# A nanobody against the putative HNH nuclease YajD

The starting design is a nanobody that sets all three of its binding loops, the CDRs, against the putative HNH nuclease YajD of Brochothrix thermosphacta.

Target sequence: MVMFMINRITIEHNKVVKEKTNEQKRSEYYKSYNKYRNETASEYVKFYKSQKWVNMRAFVMAQNNWICQHCLLNEHVVHADVVDHIVPSRVDWSKRLELTNLQSLCDSCHKVKTLEDKKKYGL

Starting design: QLQLVESGGGLVQAGGSMRLSCAASGFTGNYIMGWHRQAPGKQRELVAKINRGFTTYDDSVKGRFTISRDNTKNTVYLQMNSLKVEDTAVYYCAALQYANRKRRDYWGQGTQVTVSS

Backbone model:
């Protein structure tokens, strides 16, 4: 196999990529990547500040009596601190306001769930 | 007005599979759903529970049974694989709700599962 022509190609975005006609390709790649990251981050920030989210969070907390739903499954009544997306919004944006994708959690359970999500979804 | 209706029970050979369903009606808000079972001469015991994204299983059924919930149908399922004679019991659907700082338990009428050797 002749893998050289594009001398050292990095398809993933863990690090700076190089190119040929390279400096144009690299420049265009960086521009596209940075734009994508900035727009995506802005949409997430806007959503979590939105009145729709504020209202949904309040609704979910009220429906769950401000109790951590994970602790309740284990018959412990513990105050909920956050409303968590069962499928994270970064994984499936379309489910960000689905009531069945929302659960109330205490901080401890939220931290555990967040770590599990990182493993499950490669976040 | 609150009802839990089980279905799917019956006779099955050891090593076989069976799926139980429990349709919930009249419930508002969030509640834990689950399955309990009662074998002849024994006390009712927990089999599995589900609350949103979390599940709990009795050790005797881990790896063989799977609880799941269809939120659009308000139905909980128990998929039972690798059934053993010891799994023979009446299986009860249960719902648990905390409201006004009080625990309320709701039960279905039960469905018989018989595992033959």
């Amino acid at each position: 196999m002749v893998m050289f022509m594009i001398n050292r190609i990095t398809i993933e975005h863990n690090k700076v990529v190089k190119e040929k006609t390279n400096e144009q390709k690299r420049s265009e790649y960086y521009k596209s990547y940075n734009k994508y990251r900035n727009e995506t981050a802005s949409e997430y920030v806007k959503f979590y500040k939105s009145q729709k989210w504020v209202n949904m969070r309040a609704f979910v907390m009220a429906q769950n009596n401000w109790i951590c739903q994970h602790c309740l499954l284990n018959e412990h009544v513990v105050h909920a601190d956050v409303v968590d997306h069962i499928v994270p919004s970064r994984v499936d944006w379309s489910k960000r306001l689905e009531l069945t994708n929302l659960q109330s959690l205490c901080d401890s359970c939220h931290k555990v769930k967040t770590l599990e999500d990182k493993k499950k979804y490669g976040l | 007005q609150l009802q839990l209706v089980e279905s799917g029970g019956g006779l099955v050979q050891a090593g076989g599979s069976m799926r139980l369903s429990c349709a919930a009606s009249g419930f508002t808000g969030n509640y834990i759903m689950g399955w309990h079972r009662q074998a002849p001469g024994k006390q009712r015991e927990l089999v599995a529970k589900i609350n949103r994204g979390f599940t709990t299983y009795d050790d005797s059924v881990k790896g063989r049974f799977t609880i799941s919930r269809d939120n659009t149908k308000n139905t909980v399922y128990l998929q039972m694989n690798s059934l053993k004679v010891e799994d023979t019991a009446v299986y009860y659907c249960a719902a648990l709700q905390y409201a006004n700082r009080k625990r309320r338990d709701y039960w279905g009428q039960g469905t018989q599962v018989t595992v033959s050797s």

CDR1 lies against target Asn64, Leu72 and Leu73. CDR2 spans the helix bearing target Gln69 and His70 and the strand bearing Gln103 and Leu105, while CDR3 reaches target Asn65, Leu72 and Glu75. Numbering runs sequentially along each chain, and every change is in the binder. All structures and outcomes here come from computation, not experiment.

## Charged and aromatic contacts

Arg103Val replaces a CDR3 arginine that forms a salt bridge with target Glu75. Against the running best, here the starting design, the prediction is worse. No reliable pose emerges, but valine cannot pair with the glutamate and may be too short to offer anything in exchange.

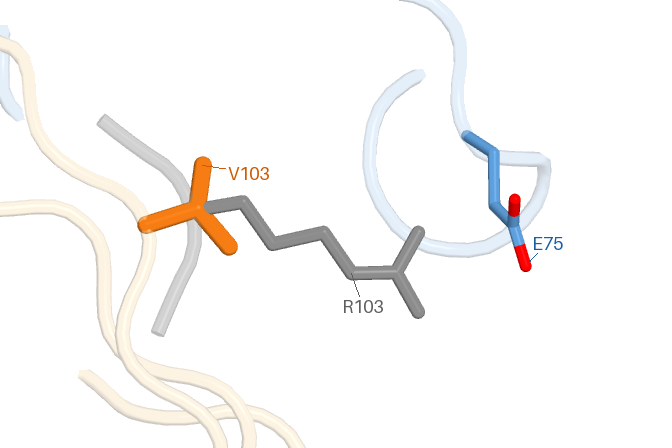
Arg103Val laid onto the earlier pose near target Glu75, with the old side chain gray, the new one orange and the target blue. In every panel, a dashed line is a polar contact in that particular model; the text counts only contacts that most of the models share.

Phe54Ser removes a CDR2 ring that rests on target His70, Gln103 and Leu105. The change is expected to weaken binding. The binder's placement becomes uncertain, and a small polar serine probably leaves this patch uncovered.

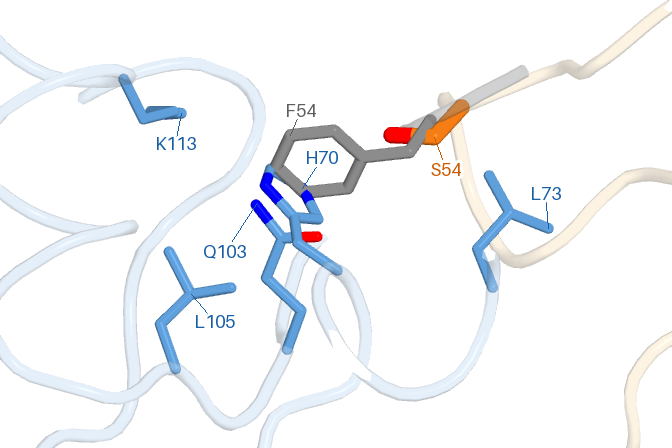
Phe54Ser beside target His70, Gln103 and Leu105.

Phe54Leu exchanges the same ring for an aliphatic side chain. Following this change, the complex is predicted to be less stable. Again there is no dependable pose. Taken with serine, this suggests that the site needs the ring's size or flat shape as well as its hydrophobicity.

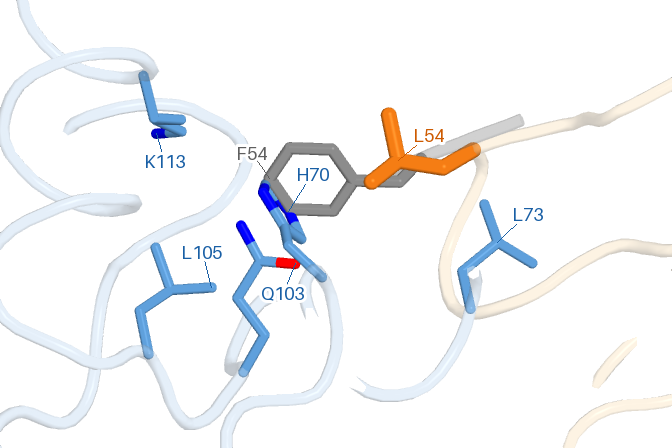
Phe54Leu beside target His70, Gln103 and Leu105.

Lys49Phe replaces a CDR2 lysine that lies along target Leu73, hydrogen-bonds to its backbone and pairs with target Glu75. Predicted affinity after the change is reduced. The new contacts cannot be assigned, but phenylalanine can make neither polar interaction, a likely cost.

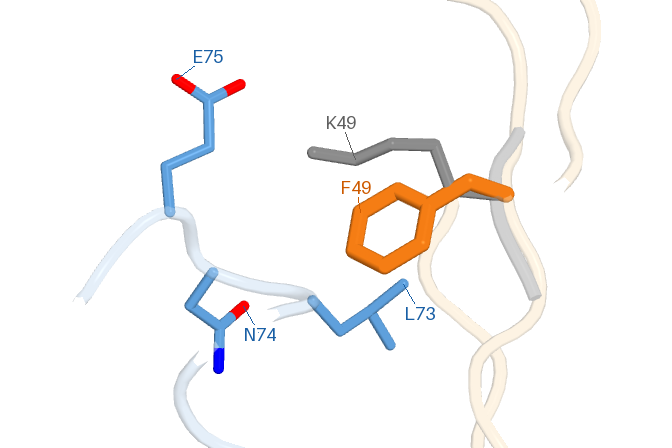
Lys49Phe laid onto the earlier pose near target Leu73, Asn74 and Glu75.

Arg52Thr shortens a CDR2 residue that touches target Gln69, Ile86 and Gln103 and hydrogen-bonds to the backbone of target Leu102. In the model, this variant binds about as well as the running best, and arginine stays. Threonine still meets target Gln69 and Gln103, and its hydrogen bond to the latter may offset the lost contacts.

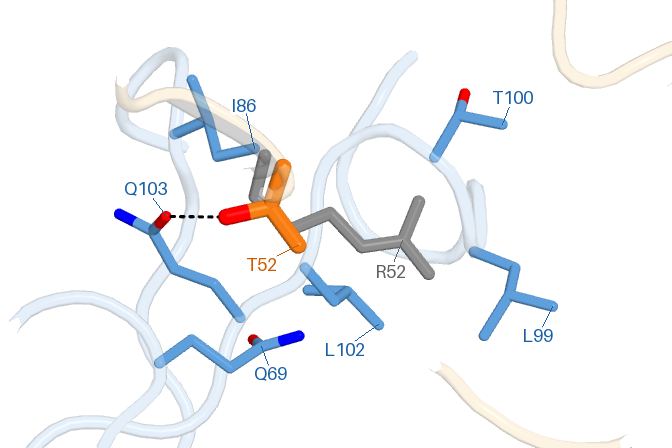
Arg52Thr among target Gln69, Ile86, Leu102 and Gln103.

## The helix leucines and the adjoining loop

Ile32Val trims one carbon from a CDR1 residue seated on target Leu72 and Leu73. With it, the binder's predicted hold tightens, and this design becomes the running best. Valine keeps both leucine contacts, and binder Tyr98 now reaches target Ile67. The smaller side chain may let neighboring loops settle more closely.

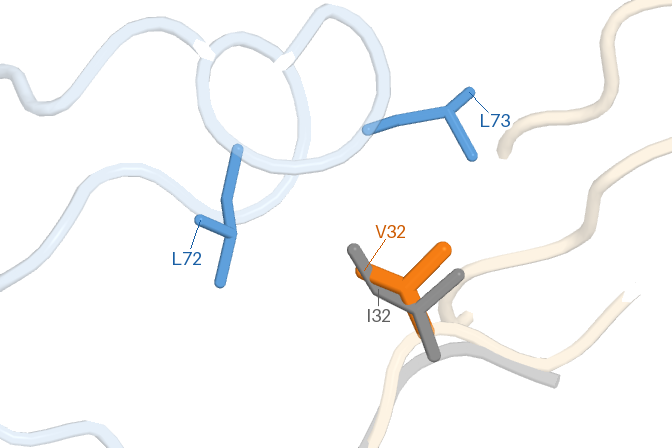
Ile32Val against target Leu72 and Leu73.

Arg103Leu puts a hydrophobic residue in place of the arginine paired with target Glu75. Against the running best, the prediction is far better, and the change is carried forward. Leucine rests on target Val77, binder Leu96 meets target Glu75, and binder Asn30 shifts its hydrogen bond from target Asn64 to Gln69. Binder Lys49 loses its salt bridge, and binder Arg52 its bond to target Leu102. Nonpolar packing apparently outweighs these losses, given a side chain that reaches farther than valine.

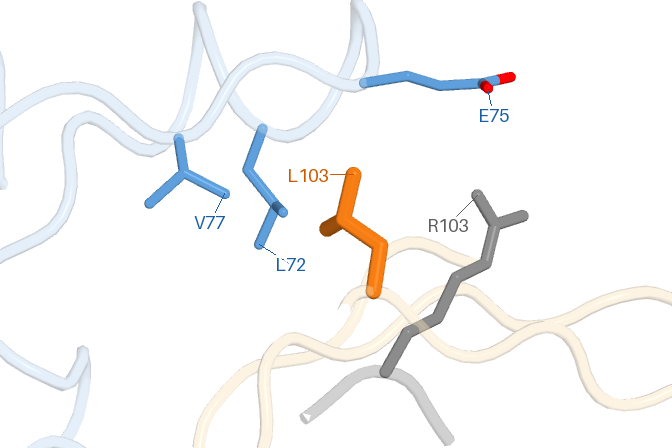
Arg103Leu near target Leu72, Glu75 and Val77.

## The CDR2 turn and the CDR3 loop

Arg52Asp reverses the charge of a residue now lying against target Ile86 and Gln103. The change is expected to weaken binding greatly. No trustworthy pose results, though a carboxylate beside the isoleucine might lose its water without finding a partner.

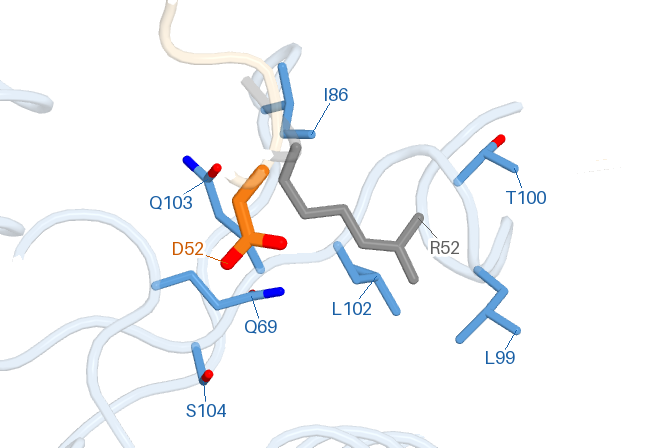
Arg52Asp laid onto the earlier pose near target Gln69, Ile86 and Gln103.

Gly53Val adds a branched side chain where the CDR2 backbone hydrogen-bonds to target Gln103. Following it, the modelled complex is far less stable. Valine touches target Ile86, but the backbone bond disappears and binder Asn51 no longer packs against target Gln69 and Leu73. Despite new hydrogen bonds from binder Asn30 and Arg52, the bulk seems to unseat the loop.

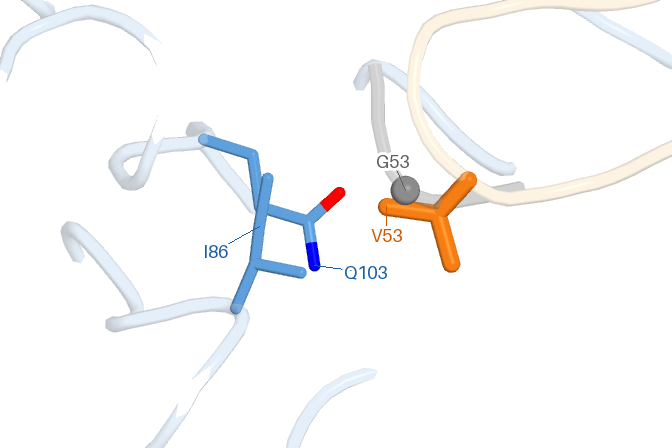
Gly53Val beside target Ile86 and Gln103.

Leu96His replaces the CDR3 leucine that leans on target Glu75. Computed affinity after the change is sharply reduced. The pose is too uncertain to show why, but a rigid polar ring may fit poorly where leucine sits.

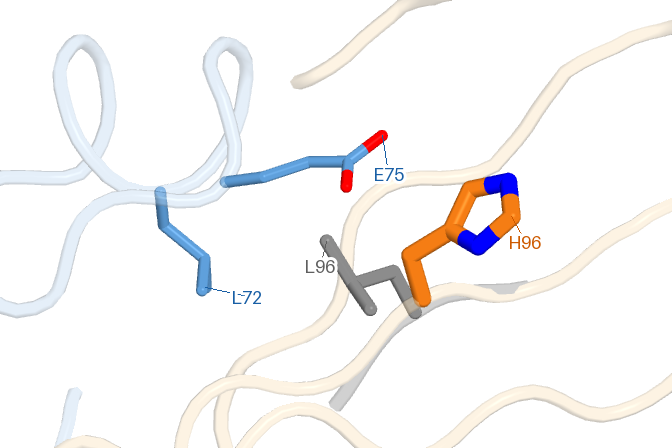
Leu96His laid onto the earlier pose near target Leu72 and Glu75.

Gly53Thr places a polar, branched residue at the glycine bonded to target Gln103. This variant is predicted to be a severely compromised binder. Threonine also hydrogen-bonds to that glutamine, but binder Arg52 and Phe54 lose their packing against it, as binder Asn51 does against target Gln69. Together with valine, this suggests that the turn needs glycine's small size or flexibility.

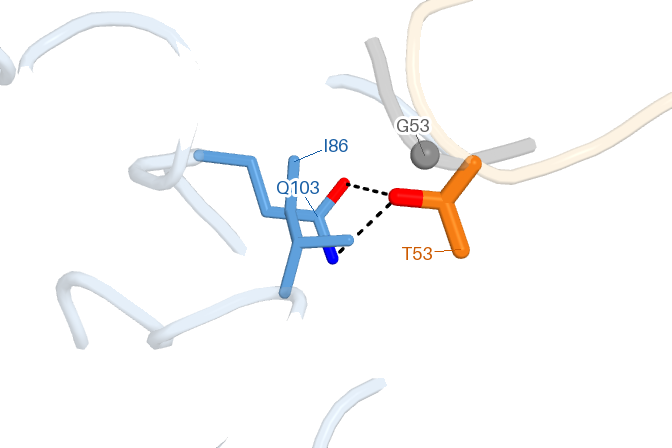
Gly53Thr beside target Ile86 and Gln103.

Asn100Tyr enlarges a CDR3 residue that has no lasting contact with the target. With it, the binder's computed hold is essentially unchanged, and asparagine stays. Tyrosine finds no steady partner either, so the position probably lies outside the working interface.

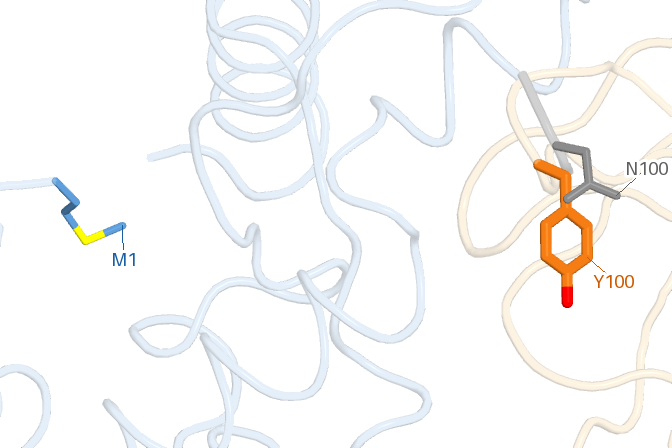
Asn100Tyr shown with target Met1.

Arg52Gly removes the side chain lying against target Ile86 and Gln103. Against the running best, the prediction is far better, and this design takes its place. Glycine only grazes target Gln69, Ile86 and Gln103. Binder Asn30 trades its contacts with target Gln69 for hydrogen bonds to the backbone of target Asn64 and Ile67, while binder Tyr98 loses its backbone bond to target Asn65. Glycine may let the loops reseat in a way that arginine, threonine and aspartate do not.

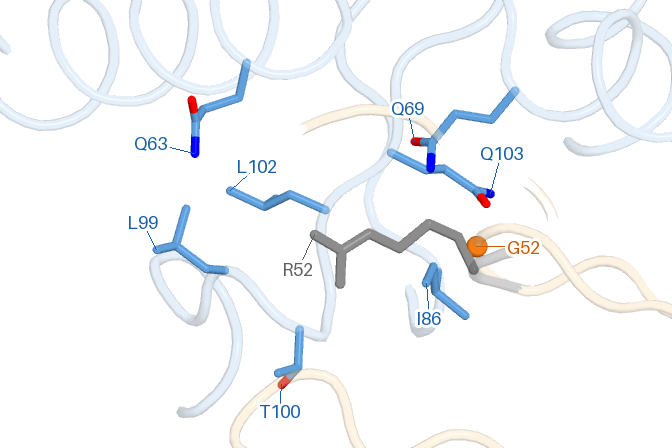
Arg52Gly among target Gln69, Ile86 and Gln103.

## The hydrogen-bond network and its flank

Asn30Asp puts a charge on a CDR1 residue that bonds to the backbone of target Gln63, Asn64 and Ile67 and touches target Leu72. The change is expected to weaken binding greatly. No convincing pose is found. Aspartate has nearly the same shape but lacks the amide's hydrogen-bond donor, which the target's backbone carbonyls probably require.

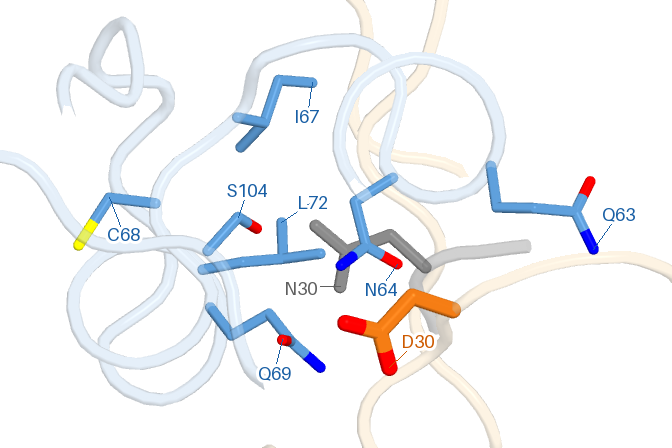
Asn30Asp laid onto the earlier pose near target Gln63, Asn64, Ile67 and Leu72.

Asn51Arg lengthens a CDR2 residue that touches target Leu73 and bonds to both the backbone and side chain of target Gln69. Predicted affinity after the change is much reduced. Arginine bonds to target Asn64 and Gln69, and the salt bridge of binder Lys49 returns. However, the bond to the target Gln69 backbone is lost, as is that from binder Asn30 to target Ile67. These closely fitted bonds may matter more than the added contacts.

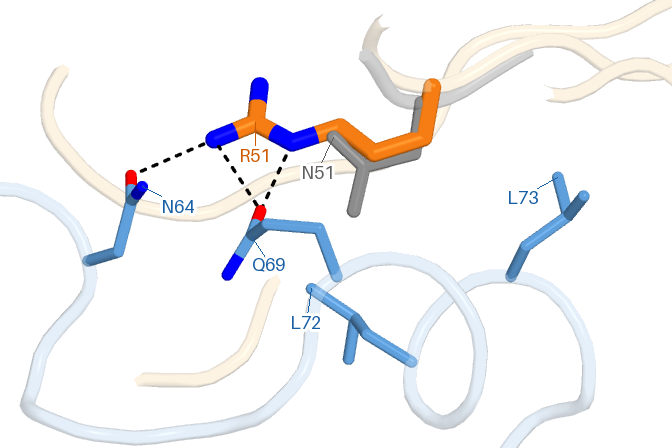
Asn51Arg among target Asn64, Gln69, Leu72 and Leu73.

Leu103Ile moves the branch point of the CDR3 residue now resting on target Glu75 and Val77. The predicted affinity is about the same, and leucine is kept. Isoleucine makes both contacts, and binder Leu96 gains one with target Leu72. At this size, either nonpolar shape seems to serve.

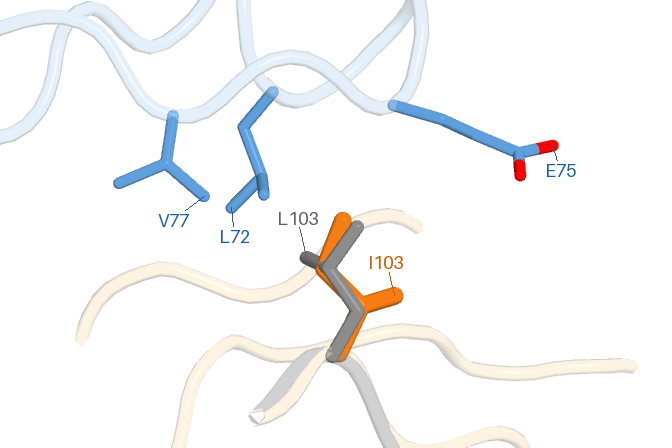
Leu103Ile near target Leu72, Glu75 and Val77.

## The interface as a whole

The best design overall is Ile32Val/Arg52Gly/Arg103Leu, which has a confidently modelled interface and is predicted to bind far better than the start.

Final design: QLQLVESGGGLVQAGGSMRLSCAASGFTGNYVMGWHRQAPGKQRELVAKINGGFTTYDDSVKGRFTISRDNTKNTVYLQMNSLKVEDTAVYYCAALQYANRKLRDYWGQGTQVTVSS

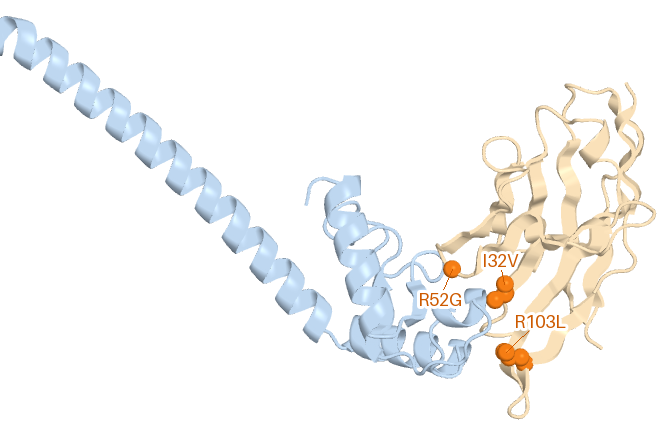
The final complex, with the target pale blue, the binder pale orange and the changes Ile32Val/Arg52Gly/Arg103Leu as orange spheres.

The predictions favor a binder that hydrogen-bonds to the target's backbone through Asn30, Lys49 and Asn51 and surrounds those bonds with well-sized nonpolar groups. These are Val32 on target Leu72 and Leu73, the Phe54 ring over target His70 and Leu105, and Leu96 against target Glu75. Binder position 103 does best with leucine or isoleucine near target Val77. Binder Tyr98 also covers target Ile67 and Val77, although no design tests it.

In the CDR2 turn, the predictions favor glycine at both 52 and 53. They disfavor aspartate at binder positions 30 and 52, branched residues at 53, a smaller side chain at 54, valine at 103, and the replacements Lys49Phe, Asn51Arg and Leu96His. On this surface, close fit appears to count for more than salt bridges.